# Recognizing a Mixed Surface: A Three-Helix Minibinder on a Pre-crRNA Processing Endonuclease

The target is a pre-crRNA processing endonuclease from the Terrabacteria group, an enzyme that cuts CRISPR precursor RNA; the chain shown may be a single domain of it. The binder is a minibinder of 67 residues. Structures and binding effects here are all computed estimates, and only experiments could confirm them.

Target sequence: MASKLFAYSLKGRRALFTDPVSRMGGEKMSYLFPTYQALKGITESIYWKPTFIWQIRRVRVMAQIQTESVGVRPIKFNSASANELSYYTYLRDVHYQVEVQFDWNYNRTNLEQDRDFRKHEAMFERSLAKGGRRDIFLGTRECQGYVAPCVFGEGEGAYDNVEQLGYGIQFHSFIYPDENREVVEKKGVSYADLKVNLWQPVLKNGILTFPDPEECPHQRVLYQDPIRSFTPGENFSFLEDIL

Starting binder sequence: FSILEFLARNAKHFPKEARKMVEELQKAMEEREKSQGSGDGEASEKIEELLIDLIEEMLRYALQRRR

In silico complex, binder last:
């Protein structure tokens, strides 16, 4: 059972939505639209508690996709690399409508008393009306974003009359052990896999419909970890540090 | 943009195993082009599998450096 659906508008002057492997290279190129993982992080920045998991349903691309390549010269270190340019390709002047809902994280058995849909729905609506509880970033901290309430599907979008655009395999999301429903018990300790998800996005009349992370067509198990206890004030971001 | 463009531009920064996988991927893509539509399903599946394996290897490498 899940919450009601919510929609918000997401805007920014620049965005850099990258896959996790792009952090290993010297140059970065944005995907042409947000990843599931990026939208999950953005939605969490609006409002989130460890009691539940955000589910990203759809994104509608409102503005025409524009890119901007910027040559970045390294700050003076020592000589040799100072003559090289690294090129970052950003999205420019982005505008999306994002459709989301949440459901409980059943791995948080100690938070069962906090499983109140009306509470979290009201908190999300209030936080969204104020522009989010935390700063909104579009793929990187240099790309500030702005959120506001909206009606999904309202208004004219740049790709409404483009029946279908298909794309190659792209990064979708991680499934973190703390949020993985497939739990294995070993000697009284709960374990779950860390997974990476890939998919082939299809933009239909300006709308991307995301599969659930568990239903992605391409999944790989990276390793298995114990499910961590939630500690207030502590943020588990091991893979986010890599990204 | 595709992850293939990223791989082509940045392969020199990858560990040796990943660079070999990039070479295999490039070879598979060249073979698909030479086939010109015949066996496209099989060649495309091989390319997808190689790409997914490469992403997995790169992520495993990144996680090891983290540890």
């Amino acid at each position: 059972m899940a919450s009601k659906l919510f929609a918000y508008s997401l805007k920014g002057r620049r965005a850099l939505f990258t896959d996790p492997v792009s952090r290993m290279g010297g140059e970065k190129m944005s995907y042409l639209f947000p990843t599931y993982q990026a939208l999950k992080g953005i939605t969490e920045s609006i409002y989130w508690k460890p009691t539940f998991i955000w589910q990203i349903r759809r994104v509608r691309v409102m503005a025409q996709i524009q890119t901007e390549s910027v040559g970045v010269r390294p700050i003076k270190f020592n000589s040799a690399s100072a003559n090289e340019l690294s090129y970052y390709t950003y999205l420019r002047d982005v505008h999306y409508q994002v459709e989301v809902q949440f459901d409980w994280n059943y791995n948080r058995t100690n938070l069962e008393q906090d499983r109140d849909f009306r509470k979290h729905e009201a908190m999300f609506e209030r936080s969204l009306a104020k522009g989010g509880r935390r700063d909104i970033f579009l793929g990187t901290r240099e790309c500030q974003g702005y959120v506001a309430p909206c009606v999904f599907g309202e208004g004219e979008g740049a790709y409404d009359n483009v029946e279908q655009l298909g794309y190659g395999i792209q990064f979708h999301s991680f499934i973190y052990p703390d949020e993985n429903r497939e739990v294995v018990e070993k000697k009284g300790v709960s374990y779950a896999d860390l997974k990476v998800n890939l998919w082939q996005p299809v933009l239909k009349n300006g709308i991307l419909t995301f599969p659930d992370p568990e239903e992605c067509p391409h999944q790989r198990v990276l390793y298995q970890d114990p499910i961590r206890s939630f500690t207030p004030g502590e943020n588990f971001s091991f893979l986010e540090d890599i990204l | 943009f595709s992850i293939l463009e990223f791989l082509a531009r940045n392969a020199k920064h990858f560990p040796k195993e990943a660079r070999k996988m990039v070479e295999e991927l490039q070879k598979a893509m060249e073979e698909r082009e030479k086939s010109q539509g015949s066996g496209d399903g099989e060649a495309s599946e091989k390319i997808e599998e190689l790409l997914i394996d490469l992403i997995e290897e790169m992520l495993r490498y990144a996680l090891q450096r983290r540890r």

In the starting model, two parts of the binder meet two kinds of target surface. Helix 1 sits over a short helix and the loop that follows it, target residues Asp19 to Met29. There, binder Ile3 rests against Asp19, Phe6 against Ser22, and Asn10 against Gly25, with hydrogen bonds from Asn10 to the backbone of Gly26 and Glu27.

Helix 3 covers a strand surface that is greasy in places and charged in others. Binder Leu59 reaches target Pro20, Val21, Phe174, Val196 and Leu222, while Leu63 lies against Leu222, Tyr223, Leu239 and Ile242. Nearby, binder Asp53 and Glu56 both form salt bridges with target Arg220. Helix 2 makes no listed contact.

Each mutant below is compared with the baseline, meaning the best design so far.

## Tyrosine in place of Phe6

Phe6 sits on helix 1 of the binder, with its ring against target Ser22. The edit keeps the ring and adds a hydroxyl group.

Predicted binding is essentially unchanged, and the baseline stays as it was. Tyr6 still touches Ser22 and now hydrogen-bonds to the backbone of Ser22 and Glu27. The polar hydroxyl probably suits this exposed backbone, but any benefit seems too small to register here.

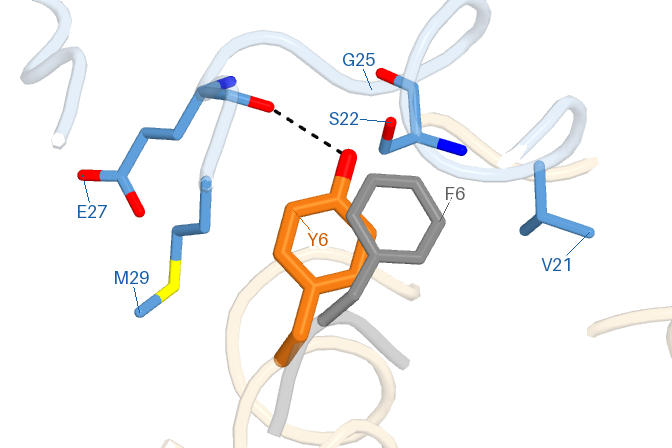
Tyrosine in place of binder Phe6, near target Ser22, Glu27 and Met29, with the old side chain in gray, the new one in orange and the target's residues in blue. Throughout, dashed lines are the polar contacts of just the one model drawn; the text goes by what most predictions agree on, which may be fewer bonds.

## Isoleucine in place of Met58

Met58, on helix 3, lies against target Val21 and Met24, two hydrophobic residues. The edit swaps a long, flexible side chain for a shorter, branched one that is still hydrophobic.

This mutant has improved predicted binding and becomes the new baseline. Ile58 touches the same two residues, while neighboring Leu59 loses its contact with Phe174. The contact list therefore doesn't explain the gain; it shows only that isoleucine preserves the greasy match.

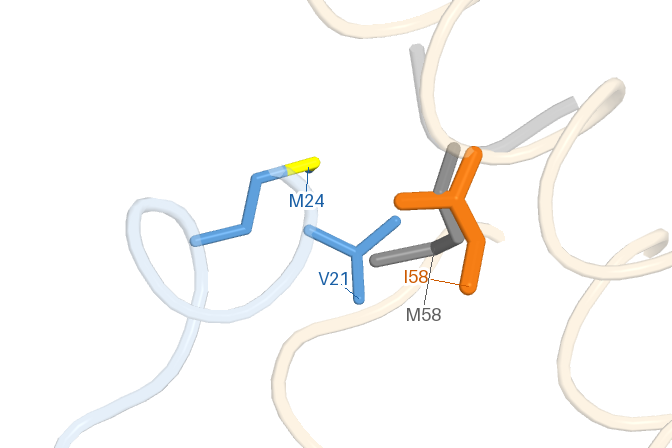
Isoleucine in place of binder Met58, facing target Val21 and Met24.

## Methionine in place of Leu51, valine in place of Ile52

These neighbors on helix 3 touch different target residues. Leu51 rests on Ile169; Ile52 also reaches Ile169, along with Leu198, His218 and Arg220. Both edits keep the side chains hydrophobic but change their shape.

Predicted binding is reduced, and the baseline is kept. The model gives no reliable placement for the mutant, so its new contacts can't be read. Valine is smaller than isoleucine and may fill the space less well, but the two edits came together and neither can be blamed alone.

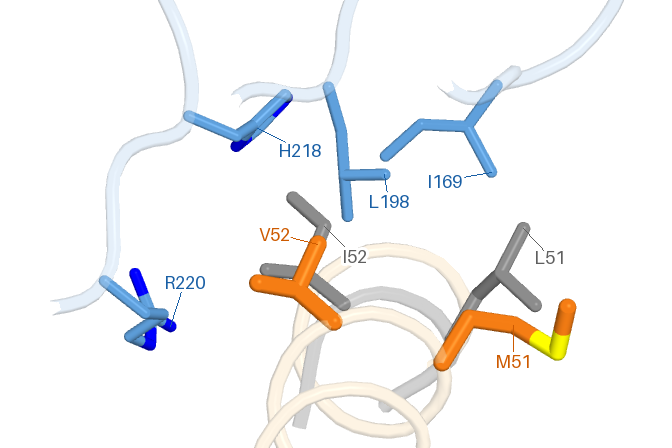
Methionine in place of binder Leu51 and valine in place of Ile52, near target Ile169, Leu198, His218 and Arg220.

## Valine in place of Phe6

In the current baseline, Phe6 touches target Val21 and Ser22. The edit removes the aromatic ring and leaves a small hydrophobic side chain.

The mutant comes out level with the baseline in predicted binding, so it isn't carried forward. Val6 now touches Met29 instead, and Asn10, one turn along the helix, gains contacts with Gly26 and Glu27, including a hydrogen bond to the backbone of Glu27, while losing Gly25. These gains may offset the lost ring.

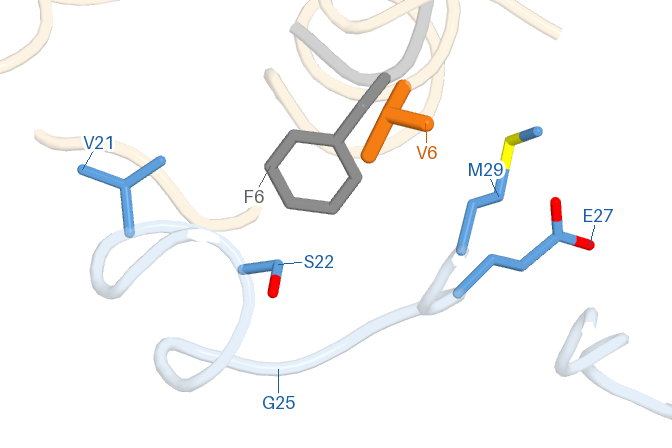
Valine in place of binder Phe6, near target Val21, Ser22 and Met29.

## Methionine in place of Arg9, arginine in place of Leu63

Arg9, on helix 1, forms a salt bridge with target Glu27. Leu63, on helix 3, lies against target Leu194 and Leu222. One edit removes a positive charge from beside an acidic residue; the other puts a positive charge among leucines.

Predicted binding is greatly reduced, and the baseline stands. No dependable pose emerges for the mutant. Both changes run against the local chemistry, which probably accounts for the loss, though their shares can't be separated.

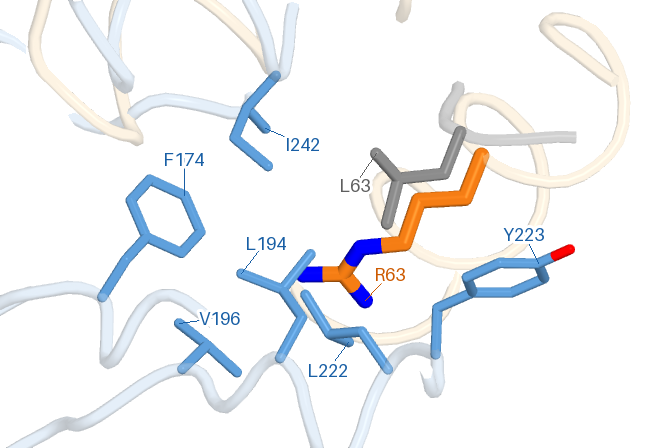
Arginine in place of binder Leu63, laid onto the earlier design's pose, near target Leu194, Leu222 and Tyr223.

## Histidine in place of Ile52, valine in place of Leu59

Ile52 touches target Ile169, Leu198, His218 and Arg220. Leu59 sits deeper in the greasy patch, against Pro20, Val21, Val196 and Leu222. The first edit brings in a polar ring, and the second shortens a hydrophobic side chain.

Again the baseline is retained, because predicted binding is greatly reduced. The mutant's placement is too uncertain to yield contacts. The likely cause is lost hydrophobic cover, from the polarity of histidine, the smaller size of valine, or both.

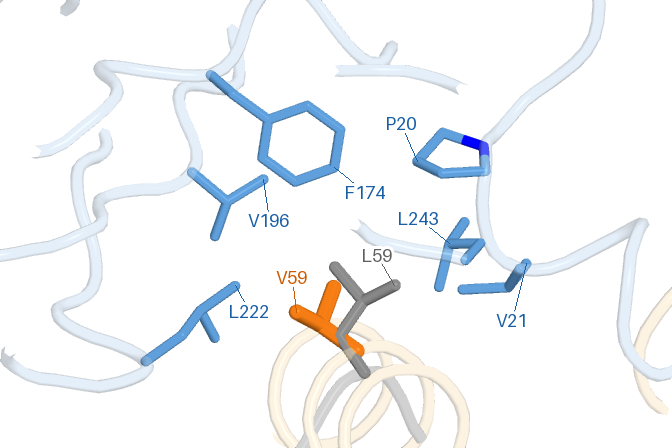
Valine in place of binder Leu59, laid onto the earlier design's pose, near target Pro20, Val21, Val196 and Leu222.

## Serine in place of Asp53

Asp53, on helix 3, forms a salt bridge with target Arg220. Serine is smaller and has no charge.

Predicted binding is unchanged, and the baseline is too. Ser53 makes no lasting contact with the target. Since binder Glu56 also pairs with Arg220 in the starting model, that second acid may make Asp53 partly redundant.

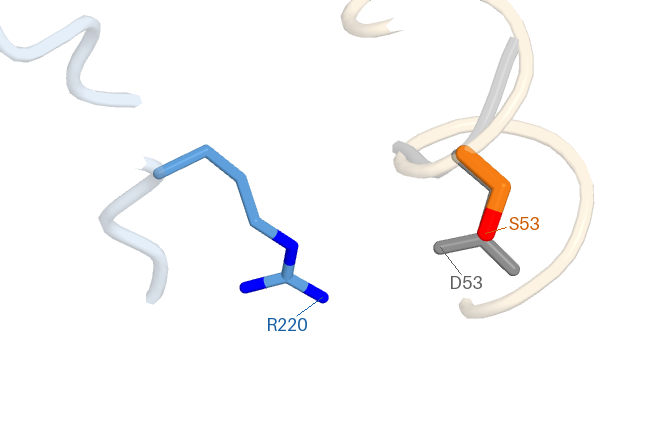
Serine in place of binder Asp53, opposite target Arg220.

## Glutamate in place of Ala62

Ala62 lies near the end of helix 3 and only grazes target Met24 and Leu243. The edit puts a longer, negatively charged side chain at this margin.

The baseline remains in place, with predicted binding about the same. Glu62 rests against Met24, but a charged side chain probably gains little from a hydrophobic partner.

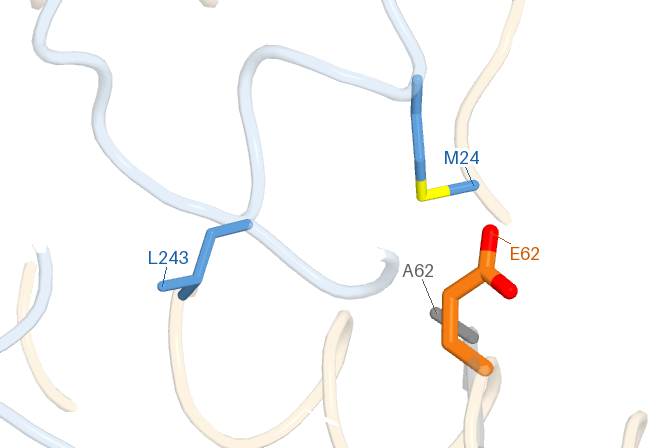
Glutamate in place of binder Ala62, near target Met24 and Leu243.

## Tyrosine in place of Phe6, asparagine in place of Glu48

The tyrosine edit returns, now on the baseline that carries Ile58, and with a partner. Phe6 touches target Val21 and Ser22. Glu48, at the start of helix 3's contacts, rests on Ile169 and hydrogen-bonds to Gln200.

Predicted binding is improved, and this double mutant becomes the baseline. Tyr6 hydrogen-bonds to the backbone of Ser22 and Glu27 and touches Ser22, Glu27 and Met29. Asn48 keeps Ile169 but not the hydrogen bond to Gln200. Elsewhere, His13 gains Gly26 and Leu63 gains Phe238. The wider reach of Tyr6 may contribute, but tyrosine alone made no clear difference on the earlier baseline, so the credit stays with the pair.

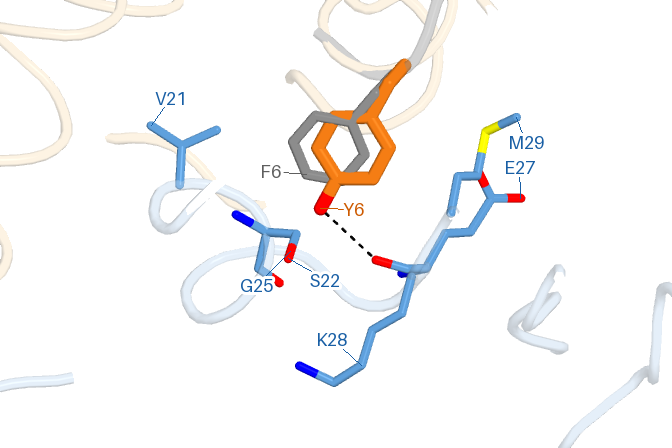
Tyrosine in place of binder Phe6, near target Ser22, Glu27 and Met29.

## Glutamine in place of Tyr6, lysine in place of Arg60

Tyr6 holds the contacts just described. Arg60, on helix 3, touches target Leu222 and hydrogen-bonds to the backbone of Val221 and Leu222. Glutamine gives up the ring but stays polar; lysine keeps the positive charge.

The result is unchanged predicted binding, so neither edit is carried forward. Gln6 hydrogen-bonds to Asp19 and to the backbone of Met29, and it touches Met29. Lys60 keeps only the contact with Leu222. New polar contacts at position 6 may balance the hydrogen bonds lost at position 60.

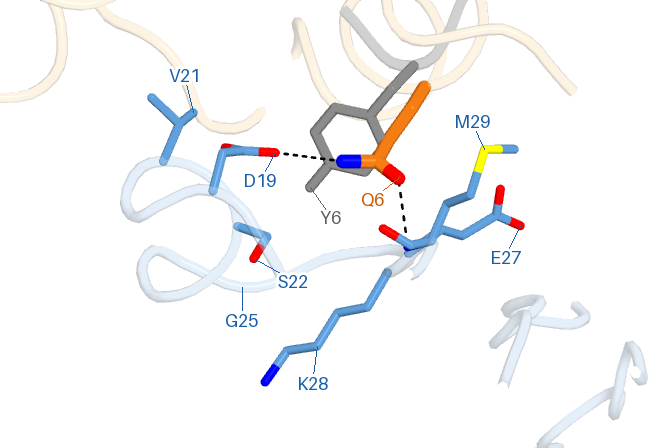
Glutamine in place of binder Tyr6, near target Asp19, Ser22, Glu27 and Met29.

## Leucine in place of Ile3

Ile3, at the start of helix 1, rests against target Asp19. Leucine has the same number of carbons, with the branch one position further out.

This mutant shows improved predicted binding and becomes the baseline. Leu3 still rests against Asp19, and Tyr6 loses its hydrogen bond to the backbone of Ser22. Nothing in these contacts explains the improvement.

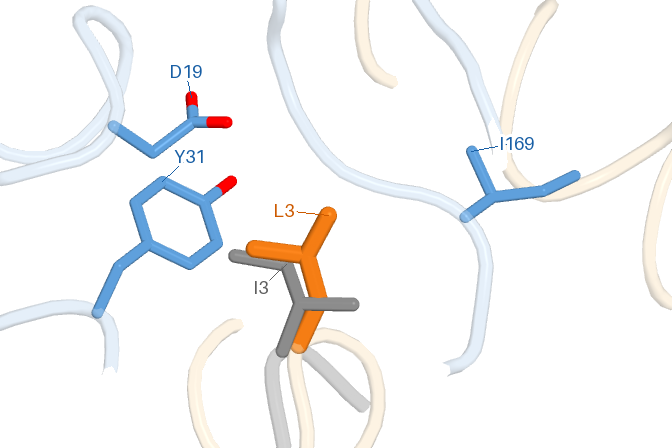
Leucine in place of binder Ile3, near target Asp19.

## Lysine in place of Asn10

Asn10 lies midway along helix 1. It hydrogen-bonds to both the backbone and the side chain of target Glu27 and rests against that residue. Lysine is longer and positively charged.

Predicted binding is greatly reduced, and the baseline is kept. Lys10 makes only a glancing contact with Gly26. Tyr6 loses its hydrogen bond to the backbone of Glu27 and its contact with Met29, gaining a hydrogen bond to the backbone of Gly25, and His13 lets go of Gly25. The opposite charge of lysine evidently doesn't make up for the compact, polar fit of asparagine.

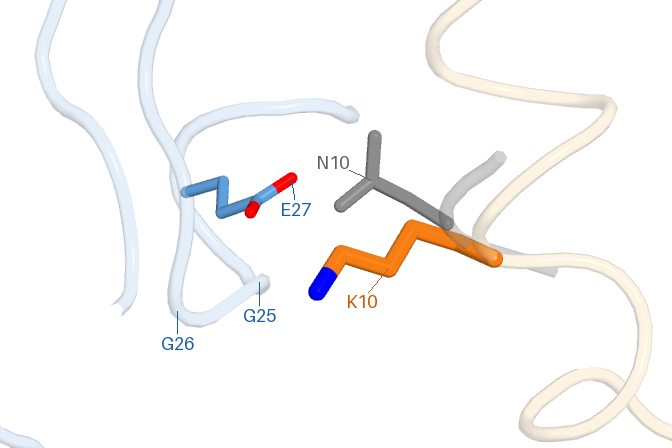
Lysine in place of binder Asn10, near target Gly25, Gly26 and Glu27.

## Phenylalanine in place of His13

His13, further along helix 1, lies over target Gly25 and Gly26. The edit keeps an aromatic ring but removes its polar nitrogens.

Predicted binding is reduced, leaving the baseline in place. Phe13 covers the same two glycines, so its own contacts don't account for the loss. Asn10, however, loses its hydrogen bond to the backbone of Glu27 and its contact with that residue, which may be the real cost. A new contact between Arg66 and Asp241 doesn't compensate.

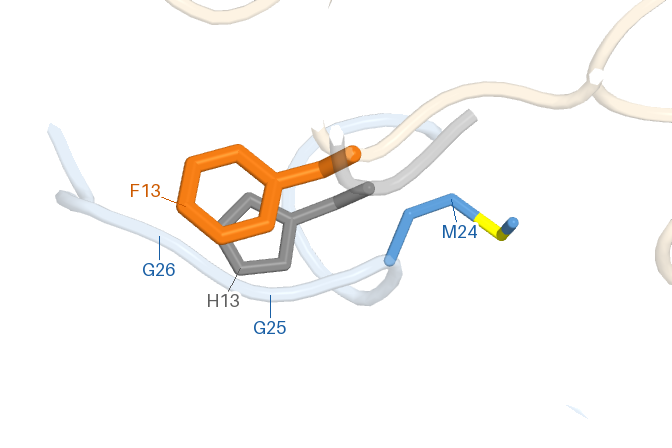
Phenylalanine in place of binder His13, over target Gly25 and Gly26.

## Valine in place of Ile52, isoleucine in place of Leu63

Ile52 now touches target Ile169, His218 and Arg220. Leu63 reaches Leu222, Tyr223, Leu239, Ile242 and Leu243. Both edits keep the side chains hydrophobic and branched.

Predicted binding is improved, and the double mutant becomes the baseline. Val52 keeps His218 and Arg220, while Ile63 keeps Leu222 and Tyr223; the other contacts are gone. A shorter contact list with a better prediction has no clear explanation here, and the two edits can't be told apart.

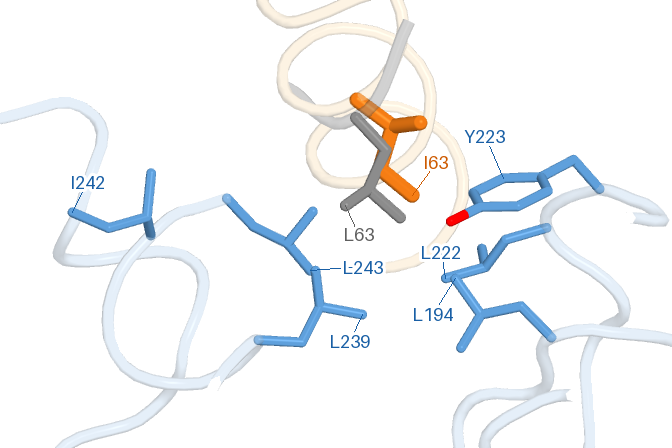
Isoleucine in place of binder Leu63, near target Leu222, Tyr223, Leu239 and Ile242.

## Tyrosine in place of His13, alanine in place of Glu30

His13 again covers target Gly25 and Gly26. Glu30, on helix 2, has no steady contact with the target. The edits place a larger, polar ring at position 13 and remove a charge at position 30.

Predicted binding is unchanged, and the baseline stays. Tyr13 rests on the same glycines, Ala30 touches nothing steadily, and Ile58 loses Met24. A ring with a polar group seems acceptable over the glycines, at least alongside the second edit.

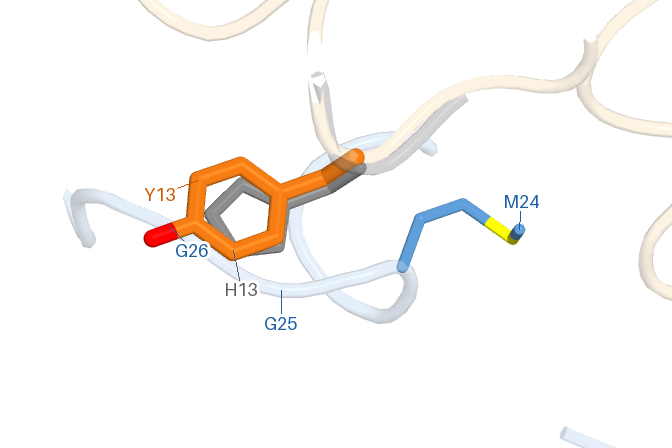
Tyrosine in place of binder His13, over target Gly25 and Gly26.

## The final design

The best design is the baseline carrying Leu3, Tyr6, Asn48, Val52, Ile58 and Ile63. Its predicted binding is much improved over the starting design, and its modelled interface is confident.

Final binder sequence: FSLLEYLARNAKHFPKEARKMVEELQKAMEEREKSQGSGDGEASEKINELLVDLIEEILRYAIQRRR

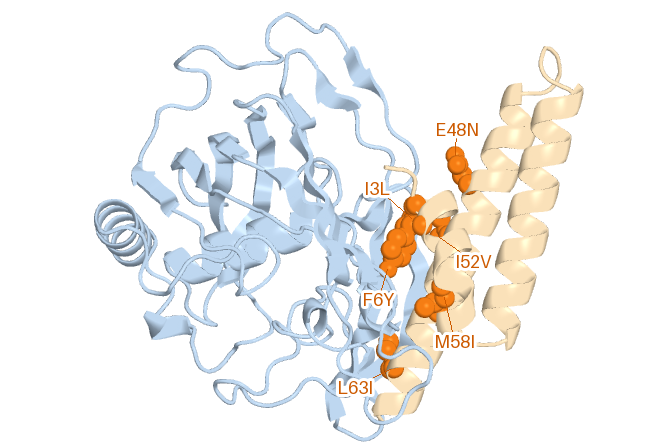
The whole final complex, with the target in pale blue, the binder in pale orange, and the side chains that differ from the start as orange spheres.

## What this target wants from a binder

The predictions favor a binder that treats the two surfaces differently. Over the target's Gly25 to Glu27 loop, they favor a compact polar side chain at position 10: asparagine bonds to Glu27, and lysine there is costly. Position 13 suits a ring with some polar character, since phenylalanine does worse than histidine. Arg9 pairs sensibly with Glu27, though its removal was tried only alongside another edit. Position 6 is forgiving, accepting phenylalanine, tyrosine, valine and, with a second edit, glutamine. At position 3, leucine is favored over isoleucine.

Against the strands, positions 52, 58, 59 and 63 call for hydrophobic side chains. Isoleucine is favored over methionine at 58. Valine at 52 appears in both a weaker and a stronger pair, so its effect depends on its company or setting. Arginine at 63, and histidine at 52 with valine at 59, appear only in pairs with much weaker predictions, and are best avoided.

Acidic residues suit target Arg220, but Asp53 seems dispensable while Glu56 remains. At the margin, position 62 tolerates glutamate without benefit. A final caution is that counting contacts is not enough: several favored edits gain none at their own position, and some lose them.